Redesigning a nanobody against an Rrf2 family transcriptional regulator

Our target is an Rrf2 family transcriptional regulator from Hyphomicrobiales: MRLNAATNGALRILMACRNDRPLTMPEMTRQLGLTQALVIKTCNELMQAGVLVGQRGRGGGYRLARPASGIGALEIIDLFEAKENLFPCRVGESGECRILSLCKLRRACEKAHAAFRGELELLTVADLALDLGAGDA

Our starting nanobody, numbered sequentially along its chain: QVQLQESGGGLVQAGGSLRLSCAGSGRILDSYFVAWFRQAPGKEREFVSSIYFKSGRIVYRDSVKGRFTIARDNAANAVYLQMNSLKPEDTAVYYCAAFYSSDGKLYWGQGTQVTVSS

Here is the predicted structure of the unmutated complex.
Amino acid sequence: MRLNAATNGALRILMACRNDRPLTMPEMTRQLGLTQALVIKTCNELMQAGVLVGQRGRGGGYRLARPASGIGALEIIDLFEAKENLFPCRVGESGECRILSLCKLRRACEKAHAAFRGELELLTVADLALDLGAGDA
Amino acid sequence: QVQLQESGGGLVQAGGSLRLSCAGSGRILDSYFVAWFRQAPGKEREFVSSIYFKSGRIVYRDSVKGRFTIARDNAANAVYLQMNSLKPEDTAVYYCAAFYSSDGKLYWGQGTQVTVSS
């Protein structure tokens, strides 16, 4: 199971963000290992979705628009993965699946995907928050 | 396309109550979550409350805890925000927003004005 780069980047950014302290571009690129292009695109989508707000003035950067305990991990996954298939069905002619509607593999993958979502359903950004200030592993 | 409409705003004296409602052209209760935001003149839009339908999780901004209640209304296919013990600092345009997992998008309403006089 792999999340796309935007989802991974978004989750890393949010785990490092706070309501009361902006996270700056150098912090996101250097500390989180994200490219500037990915950060810009990802933060813009997070702002449009009411997850981040931009901070102007001294310091700059981004901070959480909602309490970290009120931002679900699954909403972030859905924001960036809803346009992507976890199990793309591009087998057969015309991109349709040639296997009958009772395909055991597809059903097993759908069950695994539902279980994956179930494990994440109660998790919030607050549950996943990083401690970047201590420097201690 | 999902269209949301807030209602229930108005003018009320401090200590009073208002009930805001959010309904949509689709089934708002089929969304992943609904949230209320507010924006006072010259200020940034701020989070007020949210409700997640699968988990049942409800979150409030600290300044409204104990005064505001978010809930679903199955009969009306709507979400409401009951606002009690209103203060002048609650004066703002209130927006509802609904997030749908199916398309990964947050949809916003047009807003309803709440004015709390001293």
């Amino acid at each position: 199971m792999r999340l796309n780069a935007a989802t991974n980047g978004a989750l890393r950014i949010l785990m490092a963000c706070r309501n009361d302290r902006p996270l700056t571009m150098p912090e996101m690129t250097r500390q989180l290992g994200l490219t500037q292009a990915l950060v810009i695109k990802t933060c813009n989508e997070l702002m449009q979705a009411g997850v981040l707000v931009g901070q102007r003035g001294r310091g700059g950067g981004y901070r959480l628009a909602r309490p970290a305990s009120g931002i679900g991990a699954l909403e972030i996954i859905d924001l960036f993965e809803a346009k992507e298939n976890l199990f793309p069905c591009r087998v057969g002619e015309s991109g349709e699946c040639r296997i009958l509607s009772l395909c055991k593999l597809r059903r097993a993958c759908e069950k695994a995907h539902a279980a994956f979502r179930g494990e994440l359903e109660l998790l919030t950004v607050a549950d996943l928050a990083l401690d970047l200030g201590a420097g201690d592993a | 396309q999902v269209q949301l409409q807030e209602s229930g705003g108005g003018l009320v004296q401090a200590g009073g109550s208002l009930r805001l409602s959010c309904a949509g052209s689709g089934r708002i209760l089929d969304s992943y979550f609904v949230a209320w935001f507010r924006q006072a003149p010259g200020k940034e839009r701020e989070f007020v409350s949210s409700i997640y339908f699968k988990s049942g999780r409800i979150v409030y901004r600290d300044s409204v805890k104990g005064r505001f209640t978010i809930a679903r209304d199955n009969a009306a296919n709507a979400v409401y925000l009951q606002m009690n013990s209103l203060k002048p600092e609650d004066t703002a345009v209130y927006y509802c927003a609904a997030f749908y997992s199916s398309d990964g998008k947050l949809y916003w309403g047009q807003g309803t004005q709440v004015t709390v006089s001293s």

All the structures and binding effects here are computed, and only experiments could confirm them.

We begin by swapping Y to F at position 52, in the binder's CDR2. The tyrosine hydrogen-bonds to the target's R66, E75 and G70 backbone. This variant is predicted to bind more tightly and becomes our working design. F52 rests against the target's G70 and G72, while the binder's Y32 gains contacts with G72 and E121. Perhaps a nonpolar ring settles better on this glycine-rich loop, outweighing the lost hydrogen bonds.

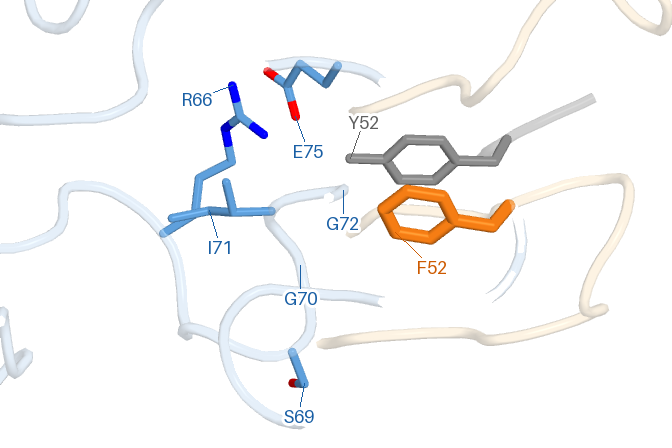
Y to F at position 52 near target R66, G70, G72 and E75, with the old side chain gray, the new one orange and target residues blue. Here and below, any dashes link polar atoms that lie close in one sampled model; the text goes by what most predictions agree on, which may be fewer bonds.

Now we combine F to Y at position 52, R to N at 57 and S to Y at 101. The binder's R57 bonds to target T124 and D127, and its S101, in CDR3, to D78. Predicted binding worsens sharply. No reliable pose emerges, and although restoring the tyrosine probably costs something, we cannot apportion the loss.

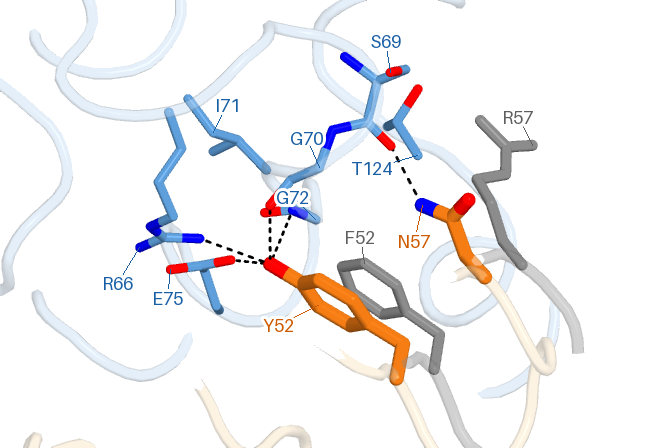
F to Y at position 52 and R to N at 57, near target G70, E75 and T124.

Back on the working design, we try G to D at position 104, a CDR3 glycine that grazes target D78, L79 and K83. Modelled engagement is reduced. The aspartate forms a salt bridge with K83 but also sits close to D78, and that repulsion may outweigh the gain.

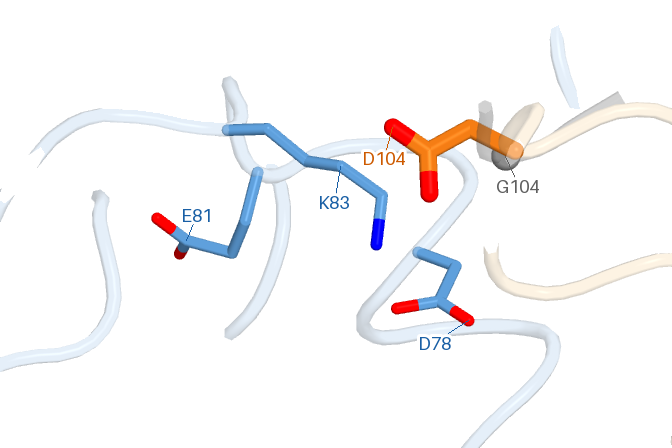
G to D at position 104, near target D78, E81 and K83.

What about G to L at position 104, replacing the same light contacts? This leaves the predicted hold much looser, with no dependable pose. Since leucine is uncharged, repulsion cannot be the whole story here. The loop may need glycine's small size or flexibility.

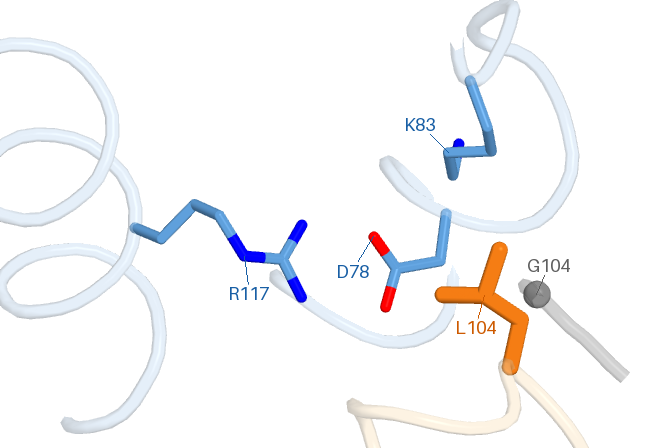
G to L at position 104, near target D78, K83 and R117.

In CDR1, we swap F to D at position 33, where the ring lies against target R66 and E75. The variant is expected to bind far more loosely. Its placement is uncertain, but removing nonpolar surface and putting an acid near E75 would both plausibly hurt.

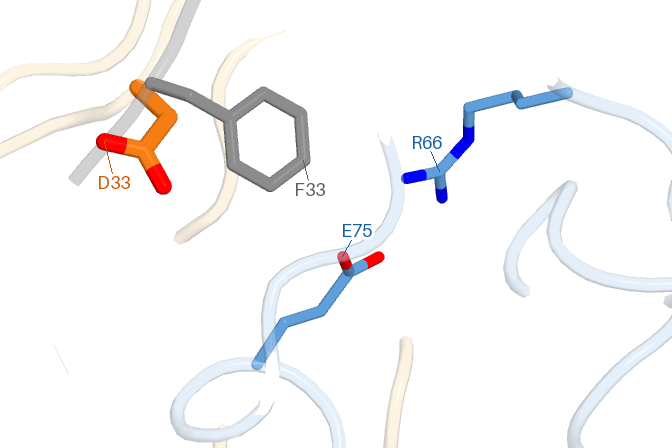
F to D at position 33, overlaid on the earlier pose near target R66 and E75.

Take that ring on R66 and E75 again, and swap F to L at position 33. Computed binding improves, so leucine joins the working design. L33 only brushes those two residues, but the binder's F52 now reaches target I71. A smaller hydrophobic side chain may let its neighbors seat better.

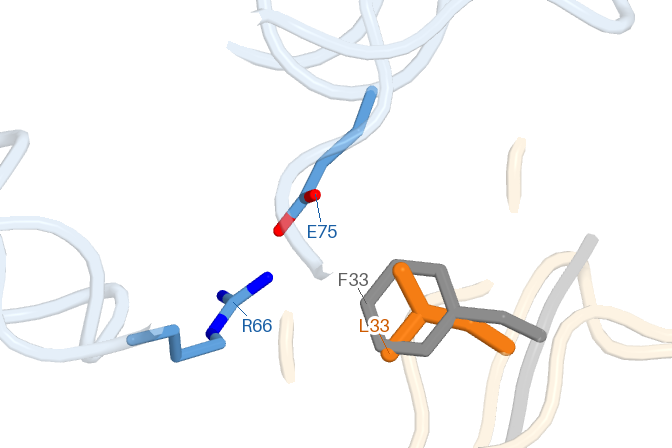
F to L at position 33, near target R66 and E75.

Next comes V to F at position 59, a CDR2 valine resting on target P67 and S69. Predicted engagement drops steeply. The ring keeps only S69, while the binder's R57 loses target T124 and its L106 loses A49. The extra bulk seems to shift the binder, disturbing even distant contacts.

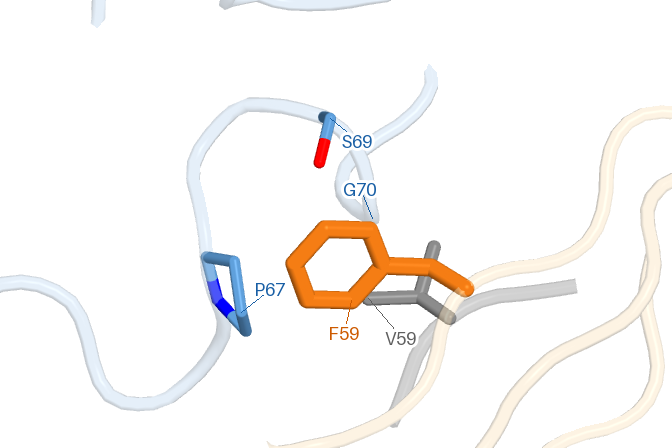
V to F at position 59, near target P67, S69 and G70.

We turn to Y to K at position 32. This CDR1 tyrosine covers target G72, L74 and E75 and hydrogen-bonds to the E121 backbone. The swap leaves the modelled hold far looser. Lysine keeps L74 and forms a salt bridge with E121, but it also approaches the positive R117. One ion pair apparently cannot replace the ring's broad packing.

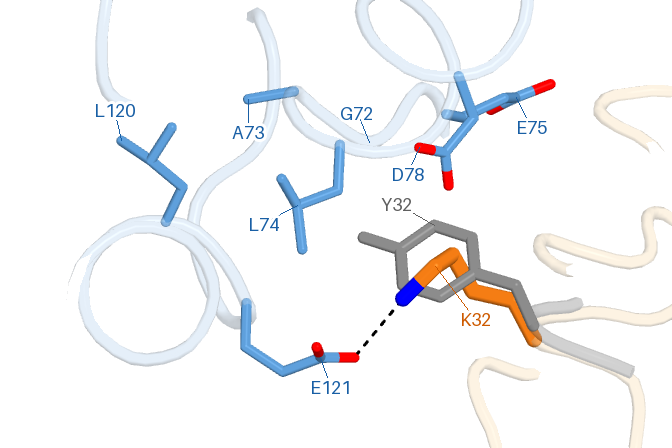
Y to K at position 32, near target G72, L74, E75 and E121.

Now we make Y to E at position 32, F to L at 52 and R to D at 57. The old residues span the target's G70 to E75 stretch and reach E121, T124 and D127. This variant is predicted to bind much more loosely, and no clear pose is found. Two new acids facing acidic surface are plausible culprits, though no swap is isolated.

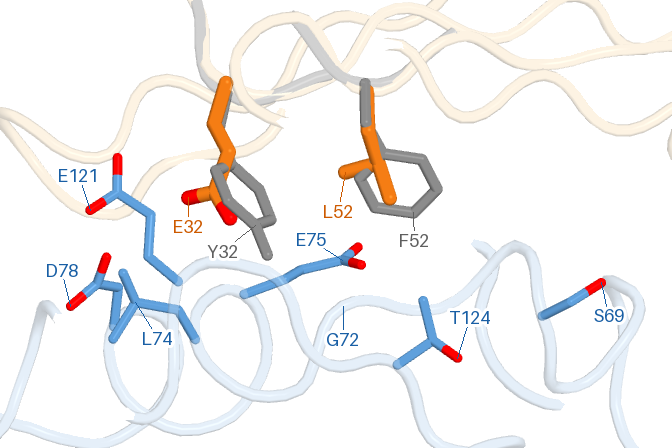
Y to E at position 32 and F to L at 52, overlaid on the earlier pose near target G72, E75 and E121.

Consider S to A at position 31, a CDR1 serine with no lasting target contact. Computed binding holds about level. Alanine makes no steady contact either, which probably explains the indifference, and we keep serine.

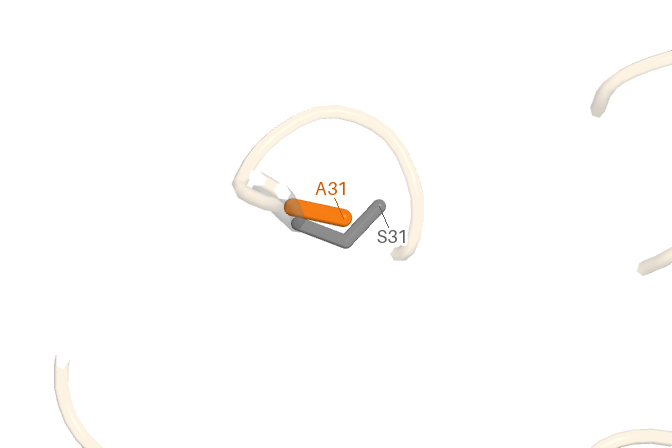
S to A at position 31, with no target residue close enough to draw.

Next is S to L at position 101, where the serine hydrogen-bonds to target D78 and, through its backbone, to K83. Expected engagement is reduced. Leucine lies against target L74 but makes neither bond, suggesting that a small polar residue serves this charged patch better.

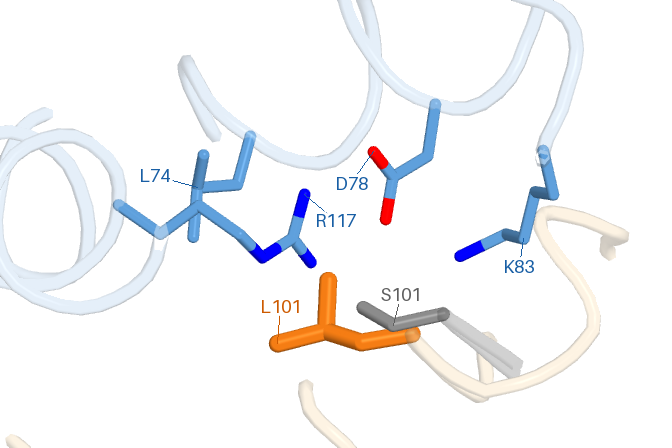
S to L at position 101, near target L74, D78 and K83.

We then combine Y to N at position 32, L to D at 33 and S to T at 101, changing residues that meet target L74, E75 and D78. Together they leave the predicted hold much looser, without a trustworthy pose. Aspartate at 33 has already fared badly alone and might suffice, so we learn little about the other two.

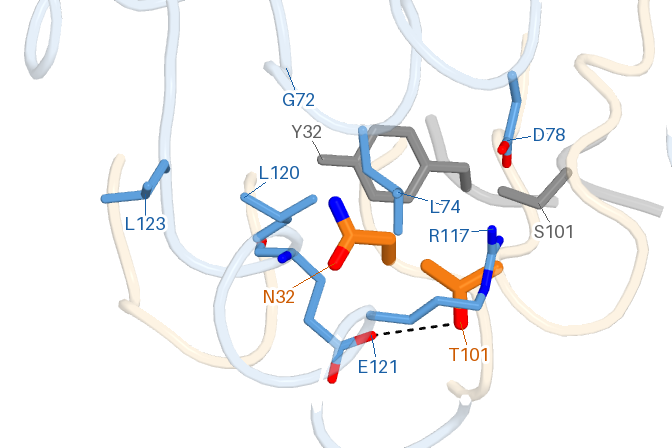
Y to N at position 32 and S to T at 101, near target L74, D78 and E121.

Another variant joins Y to N at position 32, S to Y at 101 and L to T at 106. The first two old residues contact target L74 and D78, among others, and the CDR3 leucine touches A49. It is modelled as binding far more loosely. The pose is unresolved, and the loss may reflect disturbing several contacts at once.

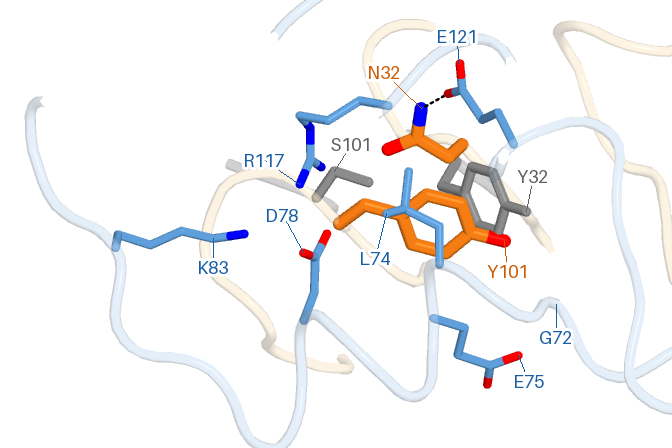
Y to N at position 32 and S to Y at 101, near target L74, D78 and K83.

Now take Y to F at position 32, S to L at 50 and R to M at 57. The tyrosine bonds to the target's E121 backbone, the CDR2 serine skims G70, and the arginine holds T124 and D127. Predicted binding worsens greatly, with no convincing pose. Lost polar contacts or crowding at 50 could be responsible, but we cannot tell which.

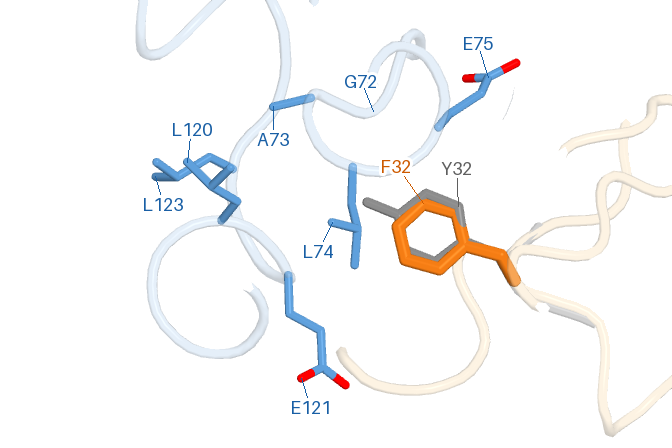
Y to F at position 32, overlaid on the earlier pose near target L74, E75 and E121.

We next try F to M at position 52, S to T at 55 and L to V at 106. These residues respectively cover target G70 to G72, graze L122 and touch A49. Computed engagement improves, and all three enter the working design. M52 keeps G70 and I71, T55 settles against L122, and V106 retains A49. The binder's L33 now packs against target E75, and its F37 against G50. Meanwhile, binder Y32 loses its hydrogen bond, and R57 both its hydrogen bond and salt bridge. Better overall packing may compensate, though no single swap can claim the credit.

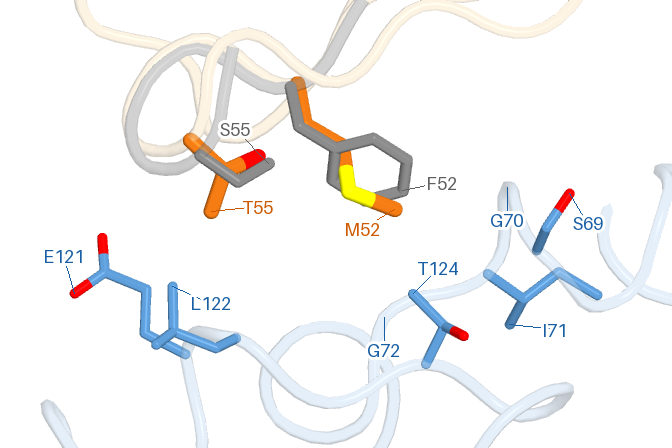
F to M at position 52 and S to T at 55, near target G70, I71 and L122.

On this background we swap G to W at position 104, still in light contact with target D78, L79 and K83. This leaves the expected hold far looser, with no credible pose. Every side chain tried here has cost something, strengthening the case that the loop needs glycine.

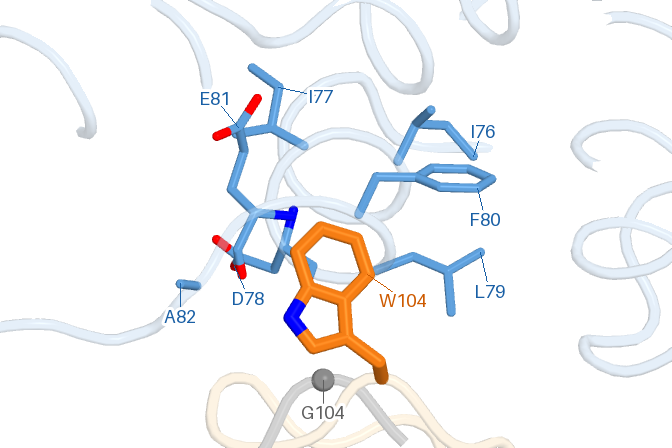
G to W at position 104, overlaid on the earlier pose near target D78, L79 and F80.

Nearby, we try S to I at position 102, where serine just reaches target K83. The variant is predicted to bind about as well as the working design. Isoleucine is equally peripheral, so it probably has little to add, and serine stays.

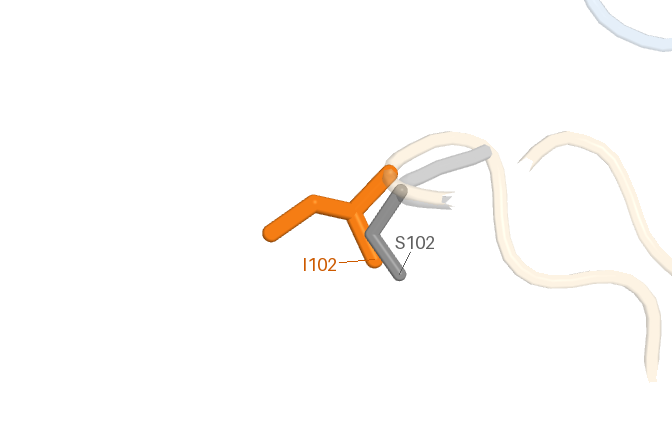
S to I at position 102, with no target residue close enough to draw.

We also swap L to F at position 33, where leucine now leans on target E75. Modelled binding worsens, and we keep leucine. The ring touches R66 as well as E75, so contacts alone do not explain the loss, but the preference for leucine has now appeared in two backgrounds.

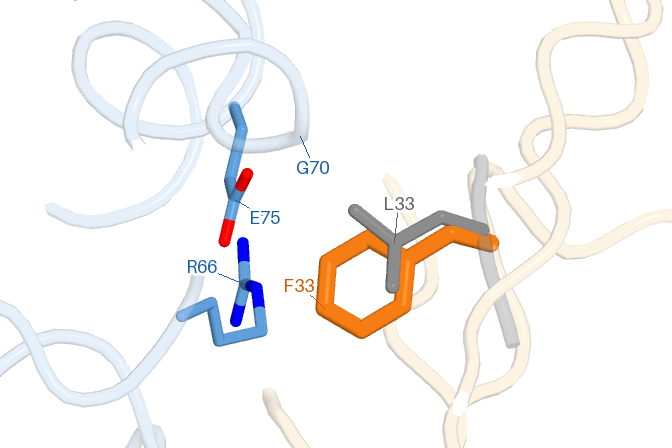
L to F at position 33, near target R66, G70 and E75.

Our best design therefore carries L33, M52, T55 and V106. It has a confidently modelled interface and is predicted to bind far better than the starting nanobody: QVQLQESGGGLVQAGGSLRLSCAGSGRILDSYLVAWFRQAPGKEREFVSSIMFKTGRIVYRDSVKGRFTIARDNAANAVYLQMNSLKPEDTAVYYCAAFYSSDGKVYWGQGTQVTVSS

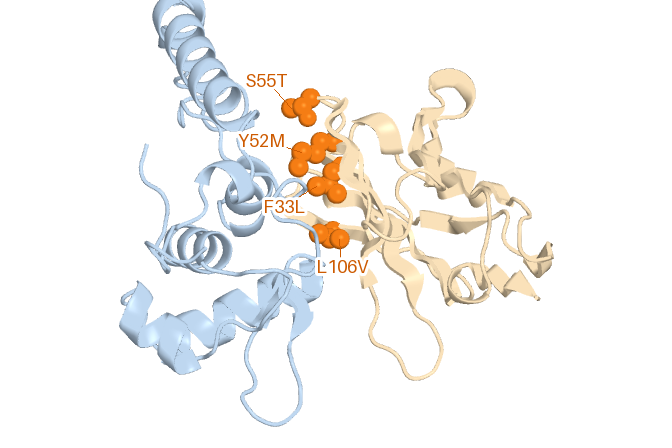
The final complex, with the target pale blue, the binder pale orange and side chains that differ from the start as orange spheres.

So what does this target want? The predictions favor well-fitted packing on its G70 to G72 loop and the following helix. On the binder, that means tyrosine at 32 over target L74 and E75, leucine at 33, a nonpolar residue at 52 and a compact valine at 59. In CDR3, they favor a small hydrogen-bonding serine at 101 facing target D78, and glycine at 104. T55 and V106 fit, though their merit is shown only in combination with M52.

Other binder residues complete the modelled interface without having been tested alone. F99 lies on target E75, D78 and L79, K54 on E121 and R57 on T124. From the framework, F37 and F47 meet target R66, E44 pairs with R63, and W108 bonds to the Q48 backbone.

The predictions argue against acids near target E75 and D78, against bulk at binder positions 59 and 104, and against trading the ring at 32 for lysine. Positions 31 and 102 appear tolerant. Above all, they favor overall fit, since neither new salt bridge, at 32 or 104, pays for the swap that creates it.